# Designing a minibinder against a Panacea domain protein

The target is an antitoxin SocA-like Panacea domain-containing protein from Ferroplasmaceae.

Target sequence: MGKINGAIYVKYILSRYGPLPQKKLQKLTYLTEFEYVKKHGERLSDLSYKHYYYGPYSEDIPKIEDLDENIMVGERQEGGYIIKESEYINQDEEIDIPKKISNEIDSIIKKYSDKNGKELEVLADKTEPFLEAKNLNDKINLDDFAWYYKTINSEEFLKQIEKIDKDNSKNGVYGKHLIKDNSELEHLF

Starting binder sequence: MSEEEIEEVIDLFIEVFEKKFGPFDERMEKVARRILRRLLKAKYSYEQVVEIIKNFYRFLKNQ

Modelled complex:
Amino acid sequence: MGKINGAIYVKYILSRYGPLPQKKLQKLTYLTEFEYVKKHGERLSDLSYKHYYYGPYSEDIPKIEDLDENIMVGERQEGGYIIKESEYINQDEEIDIPKKISNEIDSIIKKYSDKNGKELEVLADKTEPFLEAKNLNDKINLDDFAWYYKTINSEEFLKQIEKIDKDNSKNGVYGKHLIKDNSELEHLF
Amino acid sequence: MSEEEIEEVIDLFIEVFEKKFGPFDERMEKVARRILRRLLKAKYSYEQVVEIIKNFYRFLKNQ
Repeated sequence: MGKINGAIYVKYILSRYGPLPQKKLQKLTYLTEFEYVKKHGERLSDLSYKHYYYGPYSEDIPKIEDLDENIMVGERQEGGYIIKESEYINQDEEIDIPKKISNEIDSIIKKYSDKNGKELEVLADKTEPFLEAKNLNDKINLDDFAWYYKTINSEEFLKQIEKIDKDNSKNGVYGKHLIKDNSELEHLF
Repeated sequence: MSEEEIEEVIDLFIEVFEKKFGPFDERMEKVARRILRRLLKAKYSYEQVVEIIKNFYRFLKNQ
């Protein structure tokens, strides 16, 4: 379960950072949510993402746009290509989003919002959740990654790693040989 | 180690761990594999990796 509804998430991005080409909207929502997952160990929204032809993609976003009368999808030409662009047109609506969450979105999105759709596609294609969803239409499982980041960012895990790193700094480090069967490992447990 | 060799070592870790401590559920196994992959690429001994994964399991059980 995400901190906010996906419709609110999309509406906020369009209202603050729009108008946006639809391809850029797709990548901004994904990249911003994955950074939130890495930092907080929880989902930002309930959007579903999947591996698609040009990287991470949410079918929820077009559906959200179709259902919200305040979201307008238009077309413009750029270099001989037709670009579909989304815009939130109700400047008077106060979006029901917690201030802490909107501040976090704004903080994260700064590193992406000036990039074009192709640059964002390259970045999104390098993310671990996308790489793990190897095949066309595979689900990108951000919930599993949220739990992973919650674990590795926990105080207990970080203290353990810090202690081991200090011990290694003092005593040196060494490489690992390849283990080929479980007898070598069983003695360590 | 190559990526293939790392995955083979992960499989052995999971097998031995489950033999001693019982099976991971599906989500715990995915998280454990991601942690193992990170640690096996890093400059930790197998003893240190075992210690970390055992404490990870205890941490999750106490949640």

Every structure and every effect on binding described here is a computer prediction, not a measurement.

## 1. Lys30 to Arg

Lys30, in the binder's second helix, forms a salt bridge with target Asp144. Here is the prediction for Lys30 to Arg: binding is up.

Arg30 keeps the bridge. Nearby, binder Arg27 gains a hydrogen bond to the backbone of target Asp143, binder Val31 meets target Asp144, and binder Arg38 bonds to target Tyr148, although binder Ile35 loses some hydrophobic contact. Arginine's longer reach and broad charged group probably suit this acidic patch. The variant becomes the parent, the design on which further mutations are made.

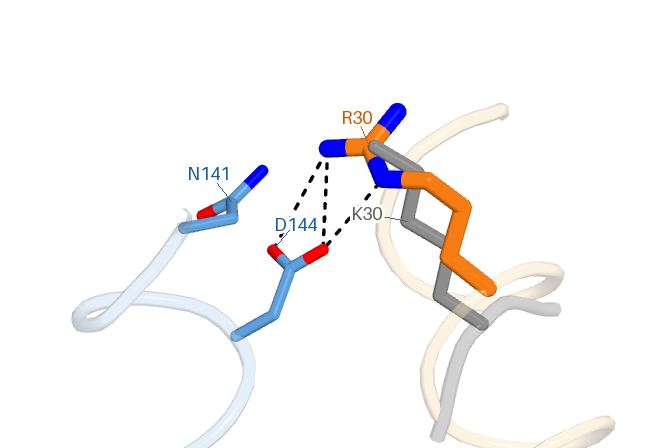
Lys30 to Arg beside target Asn141 and Asp144, with the old side chain in gray, the new one in orange and target residues in blue. Only one of the repeated predictions is pictured each time, with dashes for its possible hydrogen bonds; only those that persist from model to model count as bonds in the text.

## 2. Glu5 to Ala and Arg30 to Met

Binder Glu5, in the first helix, rests against target Leu178, while binder Arg30 pairs with target Asp144. With both mutations in place, the binder is predicted to hold the target more loosely.

Ala5 and Met30 only graze those partners, and the contacts gained earlier by binder Arg27 and Val31 disappear. Losing the salt bridge is a plausible cause, but this variant cannot separate the two mutations. Neither is kept.

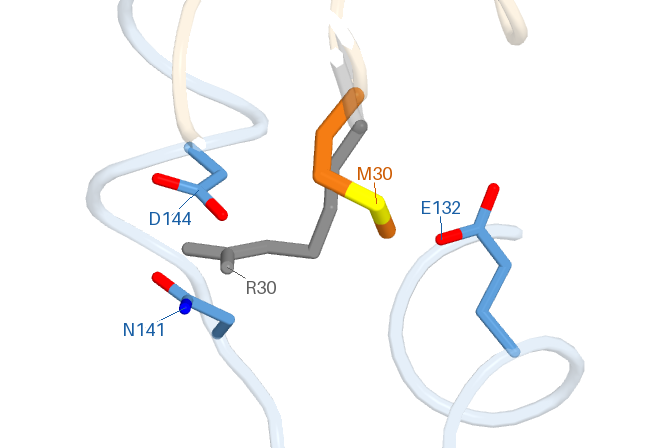
Arg30 to Met, with target Glu132, Asn141 and Asp144.

## 3. Gln48 to Asn

Gln48, in the binder's third helix, lies against target Ile164 and hydrogen-bonds to target Asn168. The variant's predicted affinity for the target is maintained.

Asn48 preserves both interactions, so an amide one carbon shorter apparently does the same job. The parent keeps Gln48.

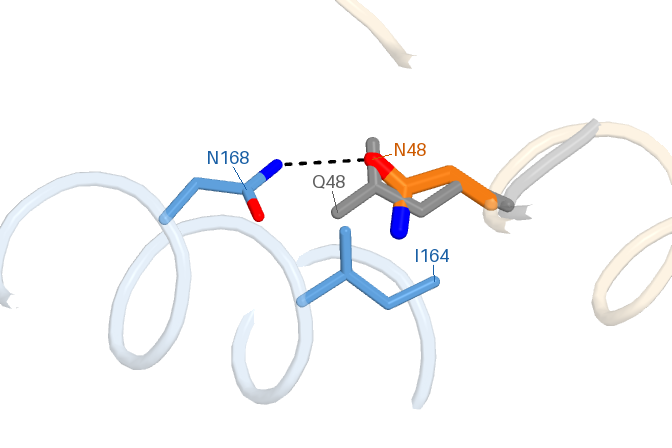
Gln48 to Asn, with target Ile164 and Asn168.

## 4. Arg27 to Val

In the binder's second helix, Arg27 forms a salt bridge with target Asp144, bonds to the backbone of target Asp143 and leans on target Trp147. The computed call for Arg27 to Val is that binding is flat.

Val27 retains only a faint contact with target Asp144, but binder Arg34 now bridges to that aspartate. A neighboring arginine may therefore be making up for the loss. The mutation is not carried forward.

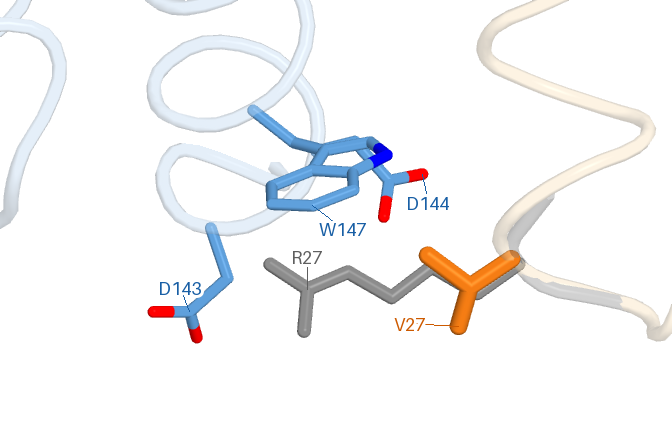
Arg27 to Val, with target Asp143, Asp144 and Trp147.

## 5. Val50 to Ala

Val50, in the binder's third helix, sits against target Leu188 and Phe189. Once alanine takes its place, the binder is expected to bind as before.

Ala50 still reaches both residues, and binder Ile53 gains contact with target Phe189. The surrounding side chains seem able to cover this hydrophobic surface without valine's extra bulk. Val50 stays in the parent.

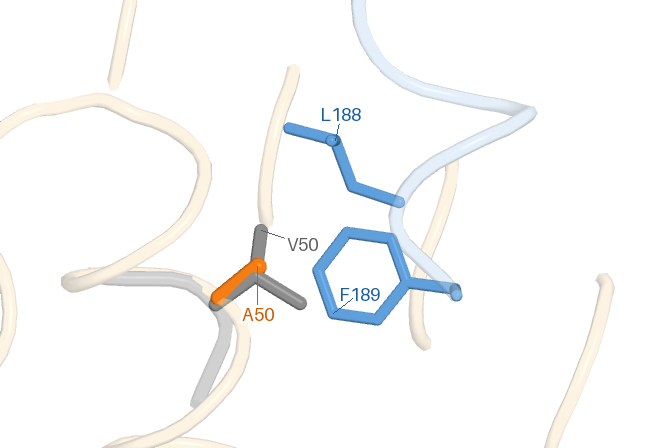
Val50 to Ala, with target Leu188 and Phe189.

## 6. Lys43 to Tyr

Lys43, in the loop before the binder's third helix, only brushes target Asn168, Val173, Tyr174 and Lys176. The modelled affinity of the tyrosine variant is essentially unchanged.

Position 43 gains a backbone hydrogen bond to target Asn168, while binder Leu40 loses its packing against target Lys176. The ring finds no clear role, which may explain why it adds nothing. The parent is retained.

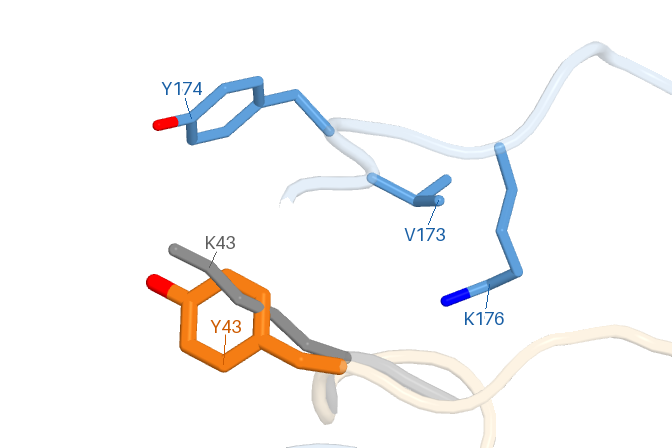
Lys43 to Tyr, with target Val173, Tyr174 and Lys176.

## 7. Met1 to Ile and Gln48 to Tyr

Met1, at the binder's N terminus, has glancing contact with target Lys176 and Leu178. Binder Gln48 touches target Ile164 and bonds to target Asn168. Here is the prediction for this pair: binding is sharply down.

The complex cannot be modelled reliably, so there are no new contacts to interpret. A bulky ring may not fit where glutamine and asparagine both do, but a contribution from Ile1 cannot be excluded. Both mutations are discarded.

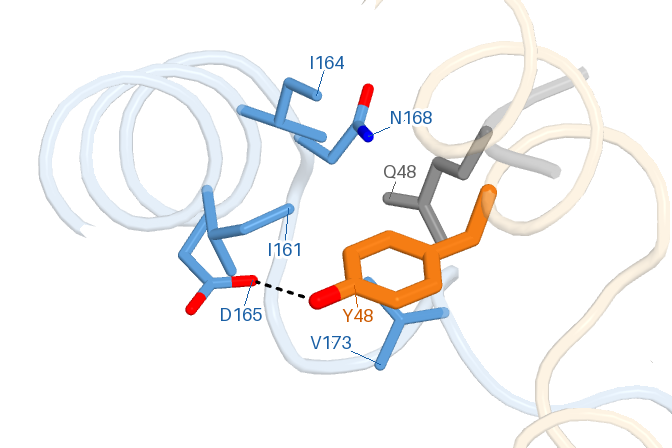
Gln48 to Tyr, with target Ile161, Ile164, Asp165, Asn168 and Val173.

## 8. Phe13 to Ile

Phe13, in the binder's first helix, nestles against target Leu185 and Phe189. With isoleucine here, the binder is predicted to hold the target about as tightly as before.

Ile13 keeps the contact with target Leu185 and gives up the one with target Phe189. Other binder residues also surround that ring, which probably makes the loss tolerable. The parent keeps Phe13.

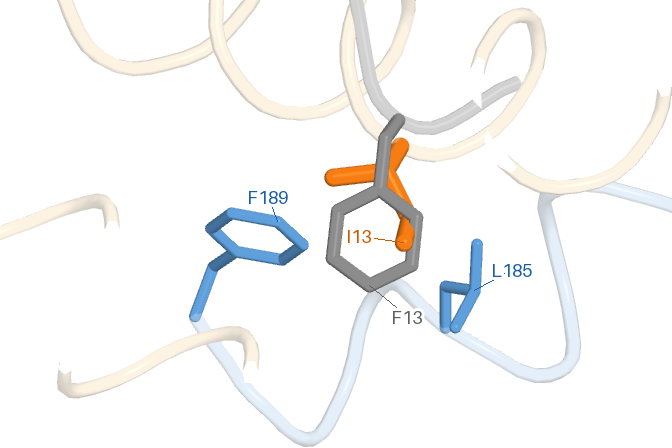
Phe13 to Ile, with target Leu185 and Phe189.

## 9. Arg30 to Glu

This mutation reverses the charge of binder Arg30, the salt-bridge partner of target Asp144. The variant's predicted affinity decreases.

The bridge is gone, and Glu30 lies near another negative charge, target Glu132. Binder Arg27 also loses its bond to the backbone of target Asp143. Together with the methionine variant, this suggests that position 30 needs a positive charge. Arg30 stays.

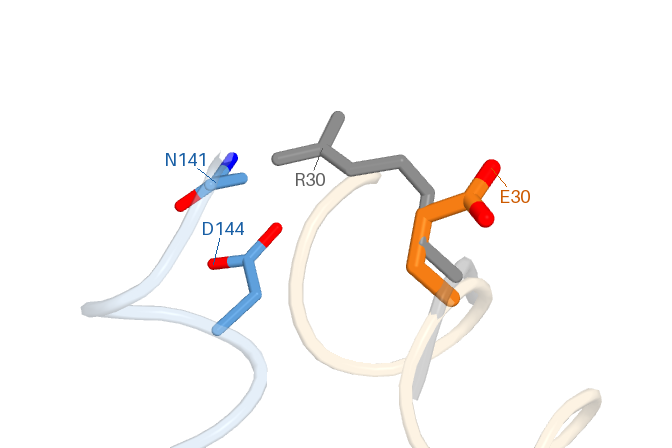
Arg30 to Glu, with target Asn141 and Asp144.

## 10. Lys20 to Gln

Lys20, in the binder's first helix, lies along target Phe189. The call for Lys20 to Gln is that predicted binding is flat.

Gln20 makes the same contact. The side chain's carbon stem, which both residues have, likely matters more here than its charge. The parent is unchanged.

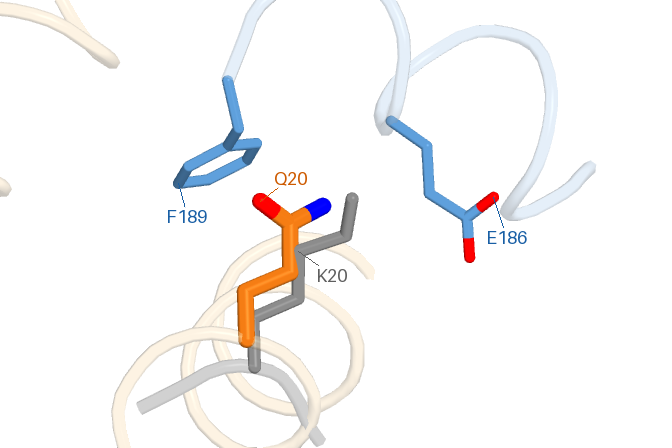
Lys20 to Gln, with target Glu186 and Phe189.

## 11. Glu5 to Ser

Binder Glu5 touches target Leu178 near the start of the first helix. Once serine is substituted, the binder is expected to bind much as it did.

Ser5 hardly reaches the leucine, so this contact appears dispensable. That also points to Met30 as the likelier problem in variant 2, although Ala5 is not tested alone. Serine is not adopted.

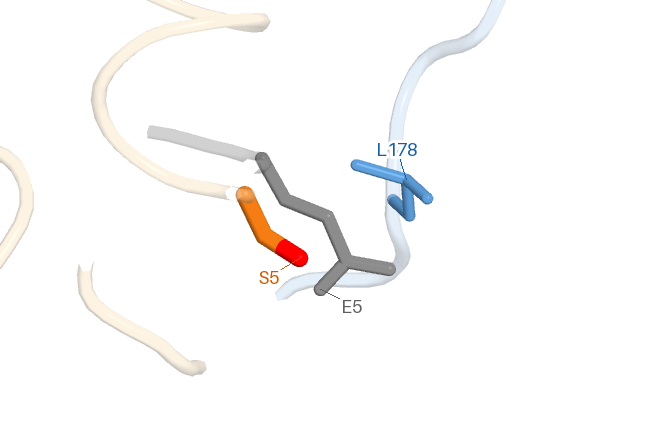
Glu5 to Ser, with target Leu178.

## 12. Val31 to Gln

Val31, in the binder's second helix, contacts target Asp144, Trp147 and Tyr148. The glutamine variant's computed affinity increases.

Gln31 still lies against both aromatic residues, and it adds hydrogen bonds to the backbone of target Trp147 and to target Thr151. Binder Arg34 gains a salt bridge with target Asp144, while binder Arg27 loses its bond to the backbone of target Asp143. Glutamine probably succeeds because its stem preserves the packing while its amide reaches polar groups that valine cannot bond with. This variant becomes the parent.

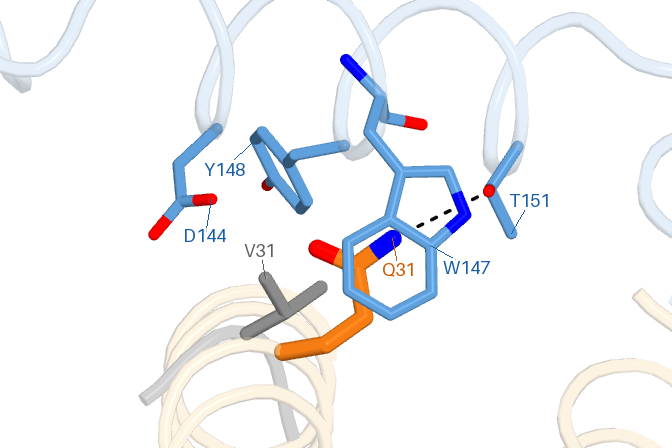
Val31 to Gln, with target Asp144, Trp147, Tyr148 and Thr151.

## 13. Met28 to Ala and Ile52 to Val

Met28, in the binder's second helix, rests on target Trp147. Ile52, in its third helix, touches target Phe157 and Ile164. Here is the prediction for the double mutation: binding is up.

Ala28 only skims the tryptophan, and Val52 keeps just the phenylalanine contact. However, binder Phe56 now meets target Trp147 and binder Phe21 meets target Phe189, though binder Leu40 loses a backbone hydrogen bond to target Lys176. Smaller side chains may let these aromatic residues settle closer to the target. Neither mutation can be credited alone, and both pass into the new parent.

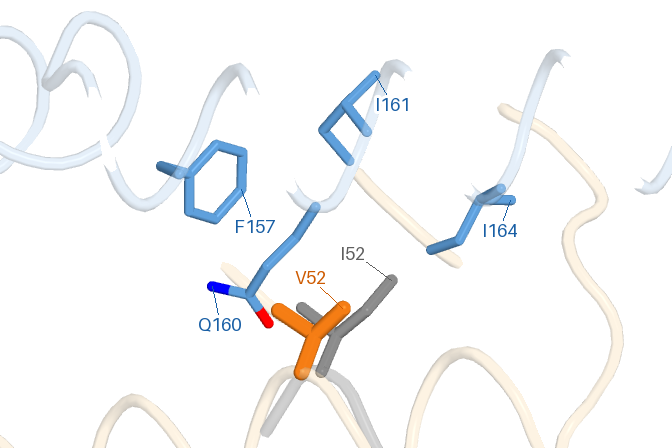
Ile52 to Val, with target Phe157, Gln160, Ile161 and Ile164.

## 14. Phe24 to Leu

Phe24, in the loop between the binder's first two helices, makes no lasting contact with the target. With leucine in its place, the binder is predicted to bind more loosely.

Leu24 also stays off the target, so direct contacts do not explain the result. Binder Phe21 leaves target Phe189, and binder Phe56 shifts from target Trp147 to Thr151. Phe24 may support the binder's own fold and so position those rings. It remains in the parent.

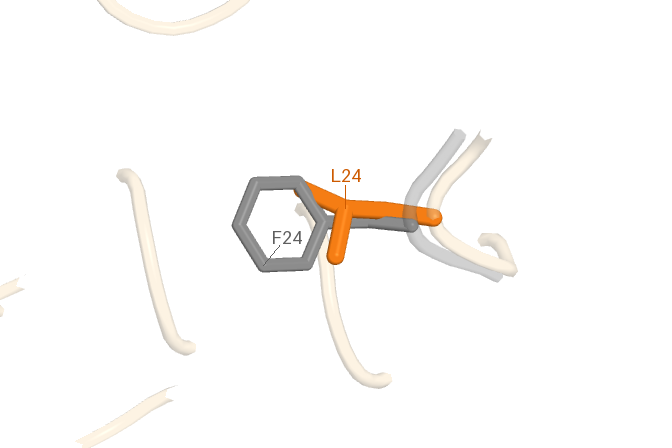
Phe24 to Leu, with no target residue close enough to be drawn.

## 15. Val16 to Asn and Arg27 to Asn

Val16, in the binder's first helix, fits among target Asn182, Leu185, Glu186 and Phe189. Binder Arg27 bridges to target Asp144 and touches target Trp147. This variant's predicted affinity decreases greatly.

Asn16 hydrogen-bonds to target Asn182 but loses target Leu185, and Asn27 scarcely reaches target Asp144. Binder Glu15 loses its bond to target Asn182, binder Gln31 its bond to the backbone of target Trp147, and binder Phe21 its contact with target Phe189. Since valine is tolerated at position 27 in an earlier parent, the likelier cause is a polar residue in the largely hydrophobic site at position 16, though neither mutation is isolated. Both are discarded.

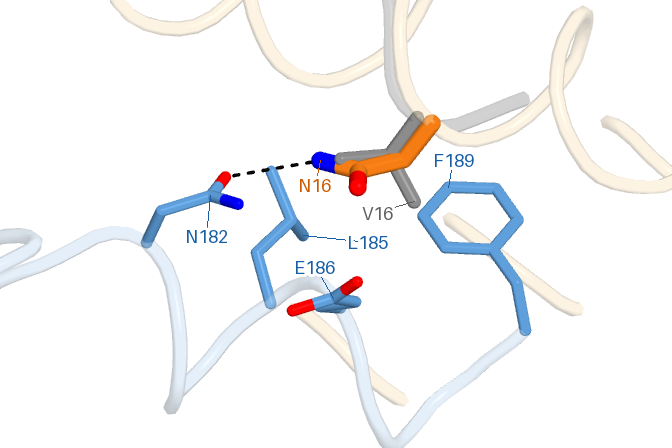
Val16 to Asn, with target Asn182, Leu185, Glu186 and Phe189.

## The resulting design

The best design is variant 13, which carries Lys30 to Arg, Val31 to Gln, Met28 to Ala and Ile52 to Val. It is predicted to bind far better than the starting design, with a confidently modelled interface.

Final binder sequence: MSEEEIEEVIDLFIEVFEKKFGPFDERAERQARRILRRLLKAKYSYEQVVEVIKNFYRFLKNQ

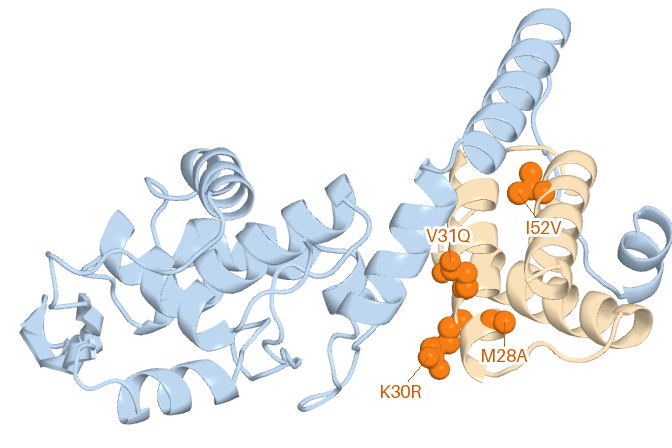
The whole final complex, with the target in pale blue, the binder in pale orange and side chains that differ from the start as orange spheres.

## What the target wants from a binder

The predictions favor positive charge facing target Asp144 and Glu132, supplied by arginines at binder positions 30 and 34. Beside target Trp147, Tyr148 and Thr151, they favor glutamine at position 31, which can both pack and hydrogen-bond. The smaller Ala28 and Val52 are favored as a pair, with binder Phe56 against target Trp147.

Around target Leu185, Leu188 and Phe189, the models place hydrophobic side chains at binder positions 13, 16, 17, 21 and 50, with some freedom of size at 13 and 50. An amide at position 48 suits target Ile164 and Asn168. Binder positions 5, 20, 27 and 43 each tolerate the single substitution tried there.

The predictions argue against an acidic residue at position 30 and against trading Phe24 for leucine, even though it lies away from the target. On less certain evidence from paired mutations, they also discourage a neutral residue at 30, a polar residue at 16 and a bulky aromatic residue at 48.